# A nanobody against a Bacillales DUF3906 protein

The target is a DUF3906 domain-containing protein from Bacillales: MFIYRLEVTFEDESTAAVVVIHDSEEKVFHSAQNQIERYWLPAKPIKELAIVEKKPAEAGRGYVIKP

The starting nanobody, numbered sequentially along its chain: QVQLQESGGGLVQAGGSLRLSCAASGGVSSIGDMAWFRQAPGKAREFAAGIRHEGGRTDYEDSVKGRFTISRDNAKNTMYLQMNSLKPEDTAVYYCAAIDRFRYYGGFREKNMDYWGKGTQVTVSS

Here is the predicted structure of the unmutated complex.
């Protein structure tokens, strides 16, 4: 079980950070897409997703996300 | 270093079939999404078919839909392109391409591919 931090770039060049927890690395992009689609209504077209950090999902683990 | 090697190209009559293979070697753990591109004589290299690392989701260029089938075998580190009902317009050099496993793009574009094979010639005679 890992905690992943992704960066999303939208087709309009805006960006956001997305954090997901998953036990299967190959499913992380789909998980991140689901979170993004639930947050932005109407849907905001994704240009790129990148996994930028990965940590074991353990007590005391986390990410600093700067606005 | 990721290395991609295509095989299975050749000469075939219109209406025939070919199966292309792309064997990956070297740093295969770095491979995410994969795709086939093709370059017809005198034309730019263009997307033909793509397959996601996750779930095997596929995408096809309109002119090949229903005729071409992309697949991958992650245990063998090999991608395939089954080409049926071939037309003279399918004559091209076919290239295997891949994206780094830490990247995802909403579409399959030449500029976003990280790894390329050397290509295999497919010639469809009338």
């Amino acid at each position: 079980m890992f905690i992943y931090r992704l960066e999303v770039t939208f087709e309009d060049e805006s960006t956001a950070a997305v954090v997901v927890i998953h036990d299967s690395e190959e499913k992380v992009f789909h998980s991140a897409q689901n979170q993004i689609e639930r947050y932005w209504l109407p849907a905001k077209p994704i240009k790129e997703l990148a996994i930028v950090e990965k940590k074991p999902a353990e007590a005391g683990r986390g990410y600093v996300i700067k606005p | 270093q990721v290395q991609l090697q295509e095989s299975g190209g050749g000469l075939v009559q219109a209406g025939g079939s070919l199966r292309l293979s792309c064997a990956a070697s070297g740093g295969v753990s770095s491979i995410g999404d994969m795709a086939w591109f093709r370059q017809a004589p005198g034309k730019a290299r263009e997307f033909a078919a793509g397959i996601r690392h996750e779930g095997g989701r596929t995408d096809y260029e309109d002119s090949v839909k229903g005729r071409f089938t992309i697949s991958r075998d992650n245990a063998k580190n090999t991608m395939y392109l089954q080409m049926n009902s071939l037309k003279p317009e399918d004559t091209a050099v076919y290239y295997c391409a891949a994206i780094d496993r830490f990247r995802y793009y909403g579409g399959f574009r030449e500029k976003n591919m990280d790894y390329w094979g050397k290509g295999t010639q497919v010639t469809v005679s009338s």

All structures and binding outcomes here are computed predictions, with no affinity measurements behind them.

## CDR3 and the target's Glu25 and Ile51

Is p.Arg101Asn/p.Arg109Lys predicted to bind better or worse than the reference, the best design so far?

Worse. The binder's Arg101 and Arg109 form salt bridges with target Glu25 and Glu11, respectively, and the candidate has no reliable pose. Asparagine drops a charge and lysine changes how one is presented, so either could be responsible.

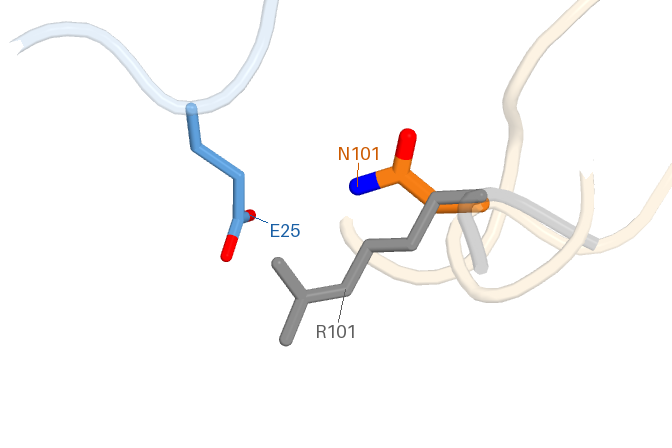
Here p.Arg101Asn is overlaid on the earlier pose near Glu25, with the old side chain gray, the new one orange and target residues blue. In every panel, a dashed line is a polar contact in that particular model; a bond that most other predictions lack is treated as absent in the text.

Suppose someone swaps in p.Phe102Leu. Is that an upgrade?

No, the prediction is more of a wash, and the reference stays. Both residues rest against Ile51 on a target strand and share a backbone hydrogen bond with it. Leucine apparently supplies enough hydrophobic surface without a ring.

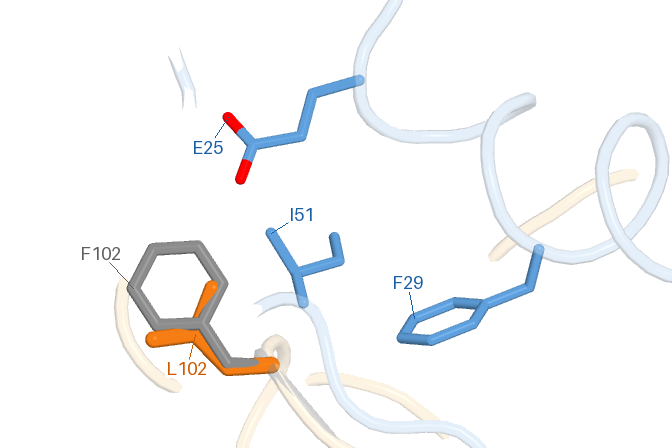
The p.Phe102Leu mutation beside target Glu25, Phe29 and Ile51.

Does p.Phe102Ile bind more tightly than the reference?

No, less tightly in the model. With no dependable pose, neither contact with target Ile51 can be confirmed. Isoleucine branches closer to the backbone than leucine or phenylalanine, which may fit poorly here.

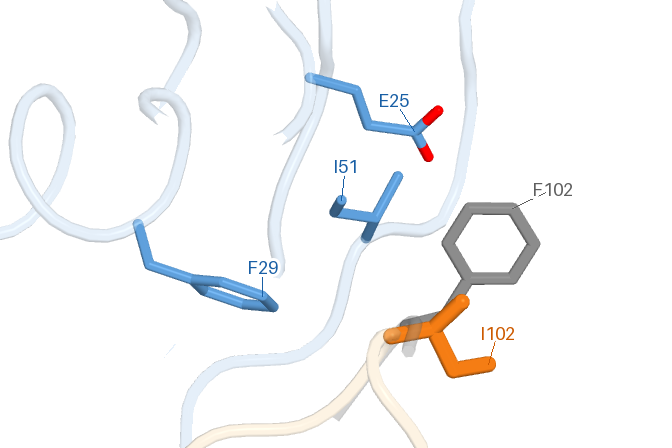
The p.Phe102Ile mutation near target Glu25, Phe29 and Ile51.

## The target's Glu26 and the strand around Glu48

If I order p.Glu54Ala/p.Tyr105Arg, should I expect better or worse binding?

Better; predicted binding improves, and this becomes the reference. In CDR2, Glu54 lies against target Glu26, Lys27 and His30, while alanine keeps only Glu26, perhaps easing repulsion between acids. In CDR3, Arg105 preserves tyrosine's packing against target Glu48 and adds a salt bridge. The binder's Gly106 loses its backbone hydrogen bond to target Lys47. Neither mutation can take sole credit.

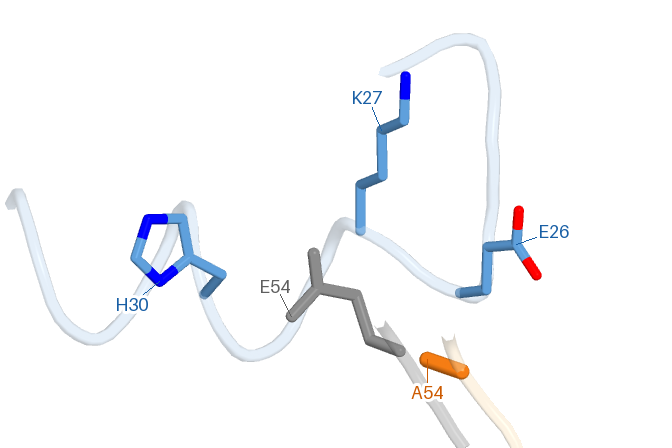
The p.Glu54Ala mutation with target Glu26, Lys27 and His30.

Would swapping in p.Arg105Gly be an upgrade?

No, a large predicted downgrade, with no trustworthy pose. Glycine offers neither the side chain that lies along target Glu48 nor the charge that pairs with it, and it may also loosen the loop.

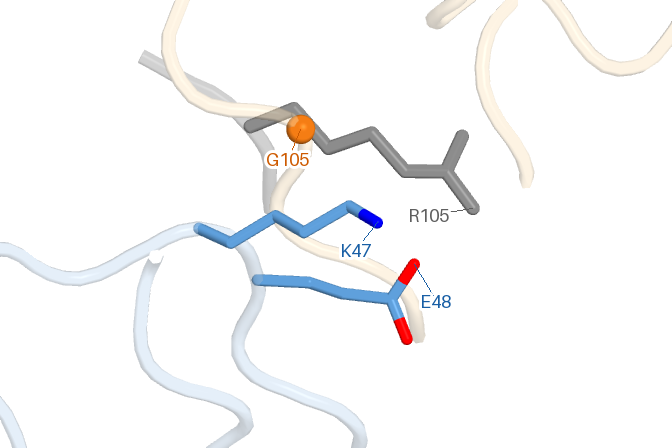
The p.Arg105Gly mutation overlaid on the earlier pose, near target Lys47 and Glu48.

On the current reference, does p.Phe102Leu bind more tightly?

Yes, it is predicted to, and it is carried forward. The packing and backbone hydrogen bond with target Ile51 persist, so the contacts do not explain the gain. This mutation was neutral earlier, suggesting that its value depends on the surrounding sequence.

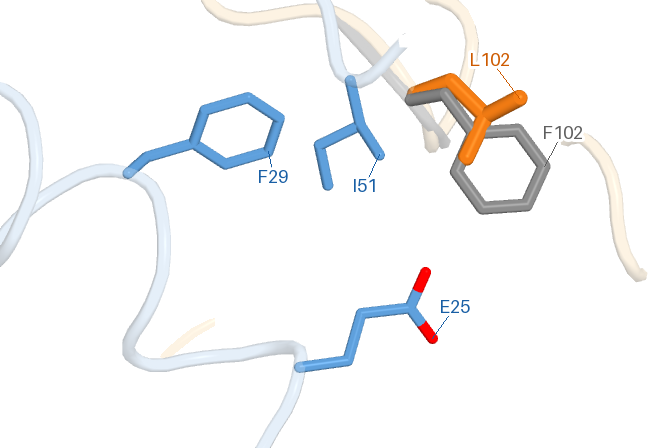
The p.Phe102Leu mutation among target Glu25, Phe29 and Ile51.

Is p.Gly106Pro expected to bind better or worse than the reference?

Better, and it becomes the new reference. Glycine only grazes target Lys47, whereas proline settles against Ile46 in the adjoining target loop. Its ring adds hydrophobic contact and may hold CDR3 in a useful shape. The gain comes even though the binder's Arg103 loses contact with target Ala50.

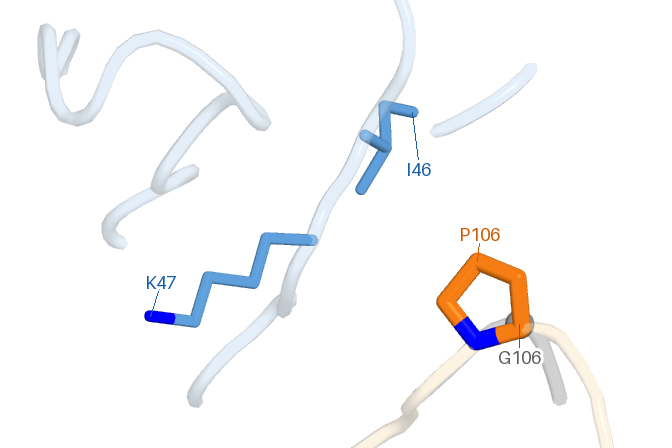
The p.Gly106Pro mutation next to target Ile46 and Lys47.

Suppose p.Arg105Asn goes in. Does that improve binding?

No, the model shows a large downgrade. Both the packing and the salt bridge with target Glu48 disappear, leaving a faint touch on Lys47. Asparagine is polar, but probably too short, and without a charge, to replace arginine.

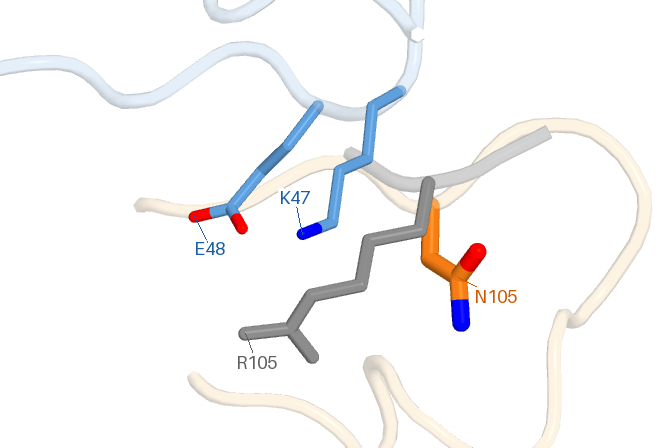
The p.Arg105Asn mutation near target Lys47 and Glu48.

## The target's Ala50 and Phe29

Does p.Arg103Leu/p.Gly107Tyr bind more tightly than the reference?

Yes, more tightly by prediction, and both mutations are kept. Leu103 trades arginine's salt bridge with target Glu48 for packing against Glu48 and Ala50. Tyr107 brushes target Glu11, where glycine has no steady contact, and the binder's Arg109 loses its salt bridge to that residue. Hydrophobic coverage of the strand may outweigh two lost ion pairs, though the mutations are not separated.

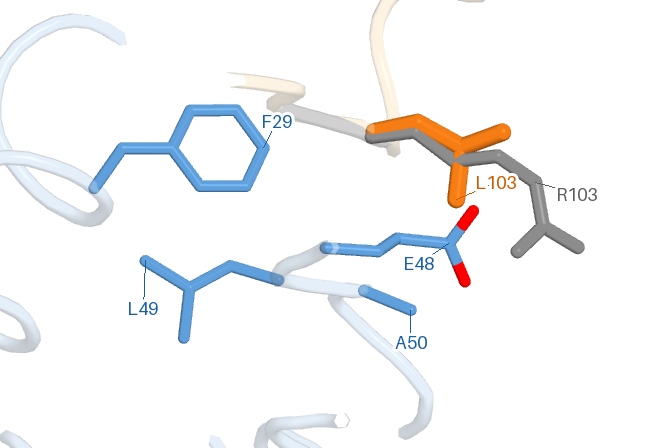
The p.Arg103Leu mutation with target Phe29, Glu48, Leu49 and Ala50.

I'm considering p.Leu103Thr/p.Tyr104Trp. Is it better or worse?

Worse; computed binding drops. Thr103 keeps target Glu48 but loses Ala50. Trp104 retains tyrosine's contacts with target Phe29, Gln33 and Leu49, including the backbone hydrogen bond to Leu49, and adds Ile46. The lost coverage or the bulkier ring could be the cost.

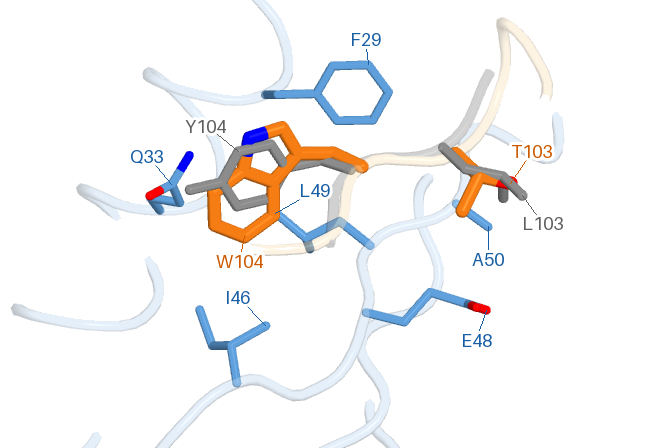
The p.Leu103Thr/p.Tyr104Trp pair with target Phe29, Gln33, Ile46, Glu48, Leu49 and Ala50.

Would p.Ala54Asn/p.Leu103Val be an upgrade?

No, a predicted downgrade. Asn54 stays against target Glu26 and gains a hydrogen bond to its backbone, while Val103 touches Glu48 but not Ala50. Like threonine, valine may be too short to span both, although each is tried alongside another mutation.

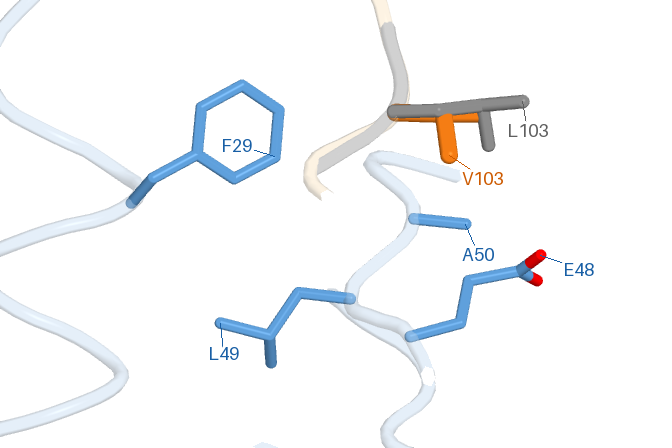
The p.Leu103Val mutation near target Phe29, Glu48, Leu49 and Ala50.

## The target's Ile46–Ala50 stretch and neighbouring helix

Does p.Arg105Trp/p.Pro106Tyr hold the target more tightly?

No, far less tightly in the prediction, which finds no convincing pose. In the reference, Arg105 pairs with target Glu48, and Pro106 now rests against both Ile46 and Lys47. Two large aromatics remove the charge and the backbone constraint together, and may crowd the site.

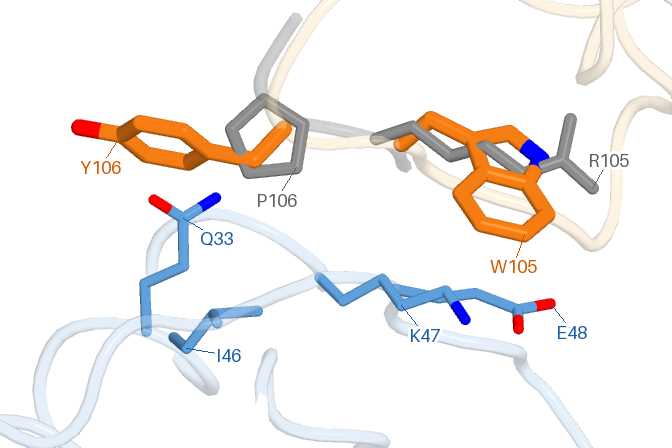
The p.Arg105Trp/p.Pro106Tyr pair near target Gln33, Ile46, Lys47 and Glu48.

If I order p.Leu103Arg/p.Arg105Tyr, do I get better or worse binding?

Worse, according to the model. Both positions return to their starting residues. Arg103 only skims target Phe29, Glu48, Leu49 and Ala50, while Tyr105 lies against Glu48 without a salt bridge. An arginine at 103 apparently cannot stand in for one at 105.

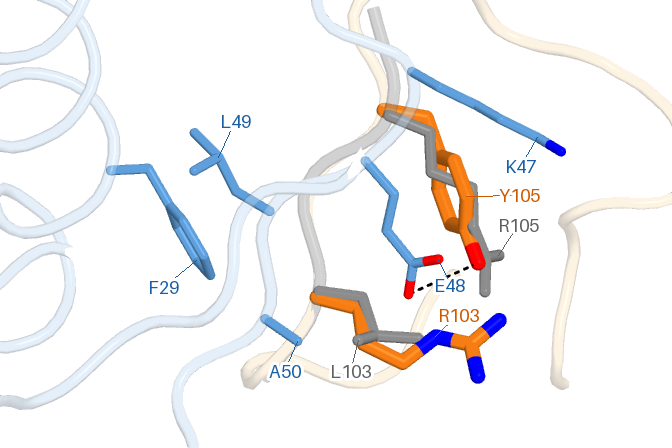
The p.Leu103Arg/p.Arg105Tyr pair with target Phe29 and Lys47 through Ala50.

Suppose someone introduces p.Ala54Tyr/p.Arg105Phe. Is that an upgrade?

No, a large downgrade is predicted. Tyr54 keeps target Glu26 and adds packing and a hydrogen bond with Glu25 on the helix. Phe105 still touches target Glu48 but cannot form the salt bridge. That loss fits the other results at 105, though Tyr54 may also contribute.

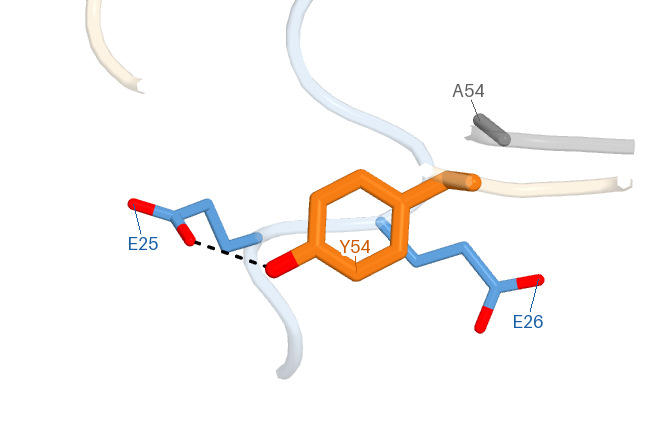
The p.Ala54Tyr mutation beside target Glu25 and Glu26.

Does p.Leu103Tyr bind more tightly than the reference?

No, about as tightly in the model, so leucine stays. Tyrosine covers the same target residues, Glu48 and Ala50. This position seems to accept either an aliphatic or an aromatic side chain that spans both.

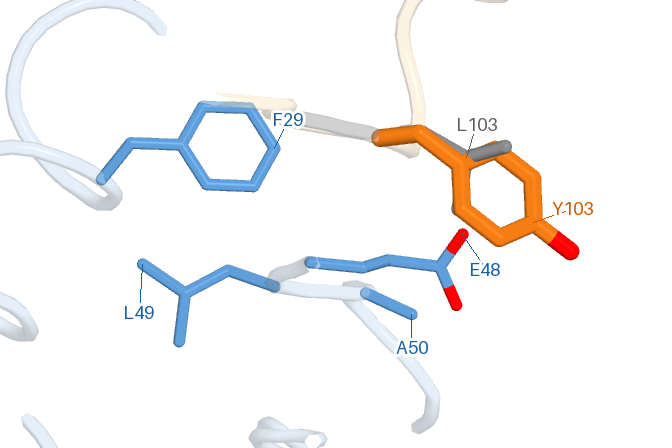
The p.Leu103Tyr mutation with target Phe29, Glu48, Leu49 and Ala50.

Should I expect better or worse binding from p.Tyr104Asn?

Much worse; the prediction yields no reliable pose. Tyr104 links the target's helix, at Phe29 and Gln33, to its strand, at Leu49. Asparagine could in principle keep the backbone hydrogen bond to Leu49, so the missing aromatic surface is the likelier cause.

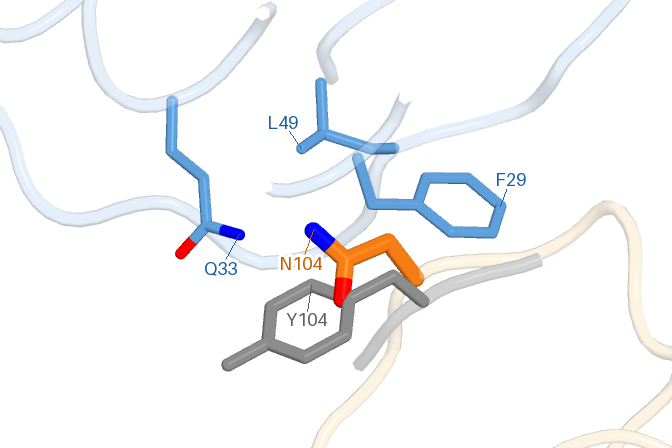
The p.Tyr104Asn mutation overlaid on the earlier pose, with target Phe29, Gln33 and Leu49.

Would swapping in p.Pro106Met improve things?

No, it is a large computed downgrade. Methionine keeps target Ile46 and exchanges packing against Lys47 for a backbone hydrogen bond to it. Since hydrophobicity and an extra bond are not enough, proline's rigidity and compact shape probably matter.

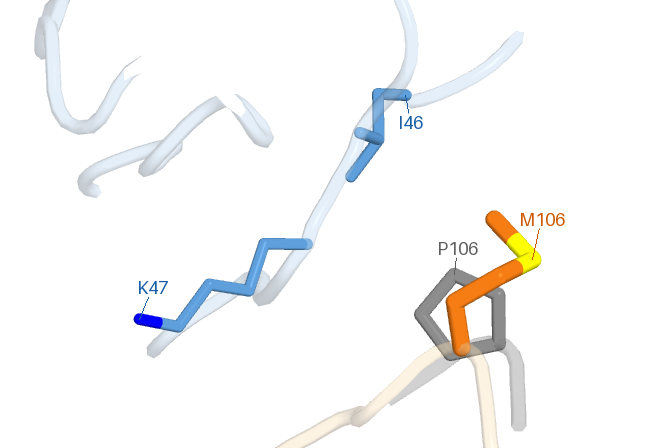
The p.Pro106Met mutation next to target Ile46 and Lys47.

Does p.Arg105Pro bind more tightly?

No, it is predicted to bind far less tightly, and its pose is uncertain. Proline cannot reproduce arginine's reach or salt bridge to target Glu48. A constraint that suits position 106 may also distort the loop one residue earlier.

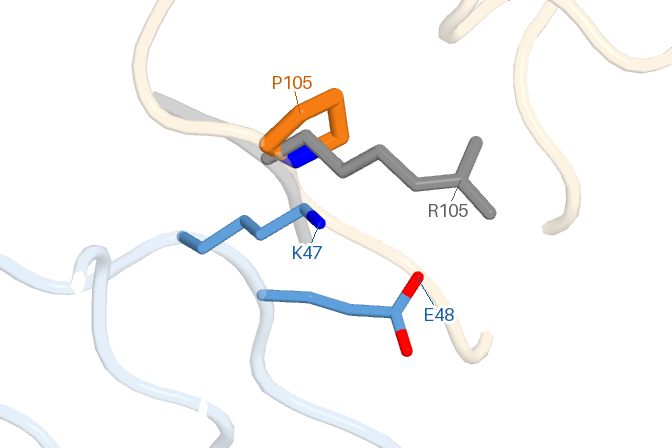
The p.Arg105Pro mutation overlaid on the earlier pose, near target Lys47 and Glu48.

Is p.Arg101Tyr/p.Arg105Thr better or worse than the reference?

Much worse; modelled binding drops sharply. Arg101 by now only grazes target Phe29, and tyrosine lightly touches Phe29 and Glu25. Thr105 loses Glu48 and merely brushes Lys47. The binder's Arg109 regains its salt bridge with target Glu11, but this does not rescue the candidate. Losing Arg105 is the likelier cause.

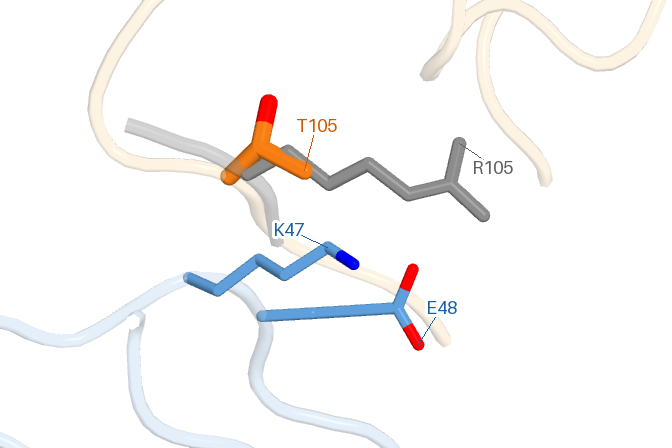
The p.Arg105Thr mutation near target Lys47 and Glu48.

## The interface as a whole

The best design carries p.Glu54Ala/p.Phe102Leu/p.Arg103Leu/p.Tyr105Arg/p.Gly106Pro/p.Gly107Tyr. It is predicted to bind far better than the start, with a confidently modelled interface.

Its sequence is: QVQLQESGGGLVQAGGSLRLSCAASGGVSSIGDMAWFRQAPGKAREFAAGIRHAGGRTDYEDSVKGRFTISRDNAKNTMYLQMNSLKPEDTAVYYCAAIDRLLYRPYFREKNMDYWGKGTQVTVSS

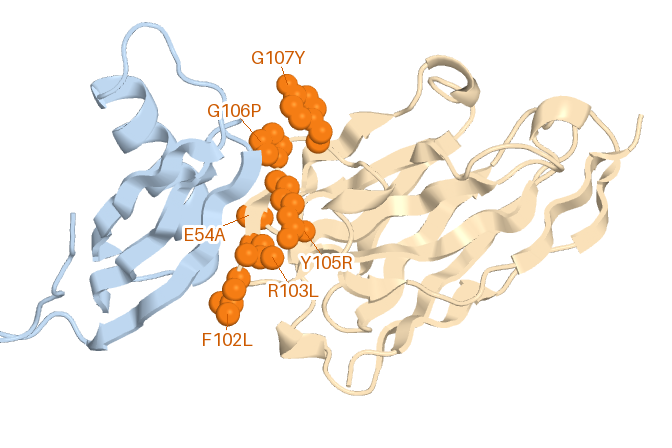
The final complex, with the target pale blue, the binder pale orange and side chains that differ from the start as orange spheres.

The predictions favor a CDR3 that follows the target from Ile46 to Ile51, with backbone hydrogen bonds from binder positions 102 and 104. They favor leucine at 102 against target Ile51, leucine or tyrosine at 103 across Glu48 and Ala50, and tyrosine at 104 against Phe29, Gln33 and Leu49. Arginine at 105 pairs with target Glu48, and proline at 106 fits against Ile46 and Lys47. In CDR2, a small alanine at 54 suffices beside target Glu26, though it is never tested alone.

The predictions argue against replacing Arg105 or Pro106, putting isoleucine at 102, or using a small polar residue at 104. Short side chains at 103 also look unfavorable, on evidence from paired mutations. Extra hydrogen bonds do not rescue candidates that give up these central contacts.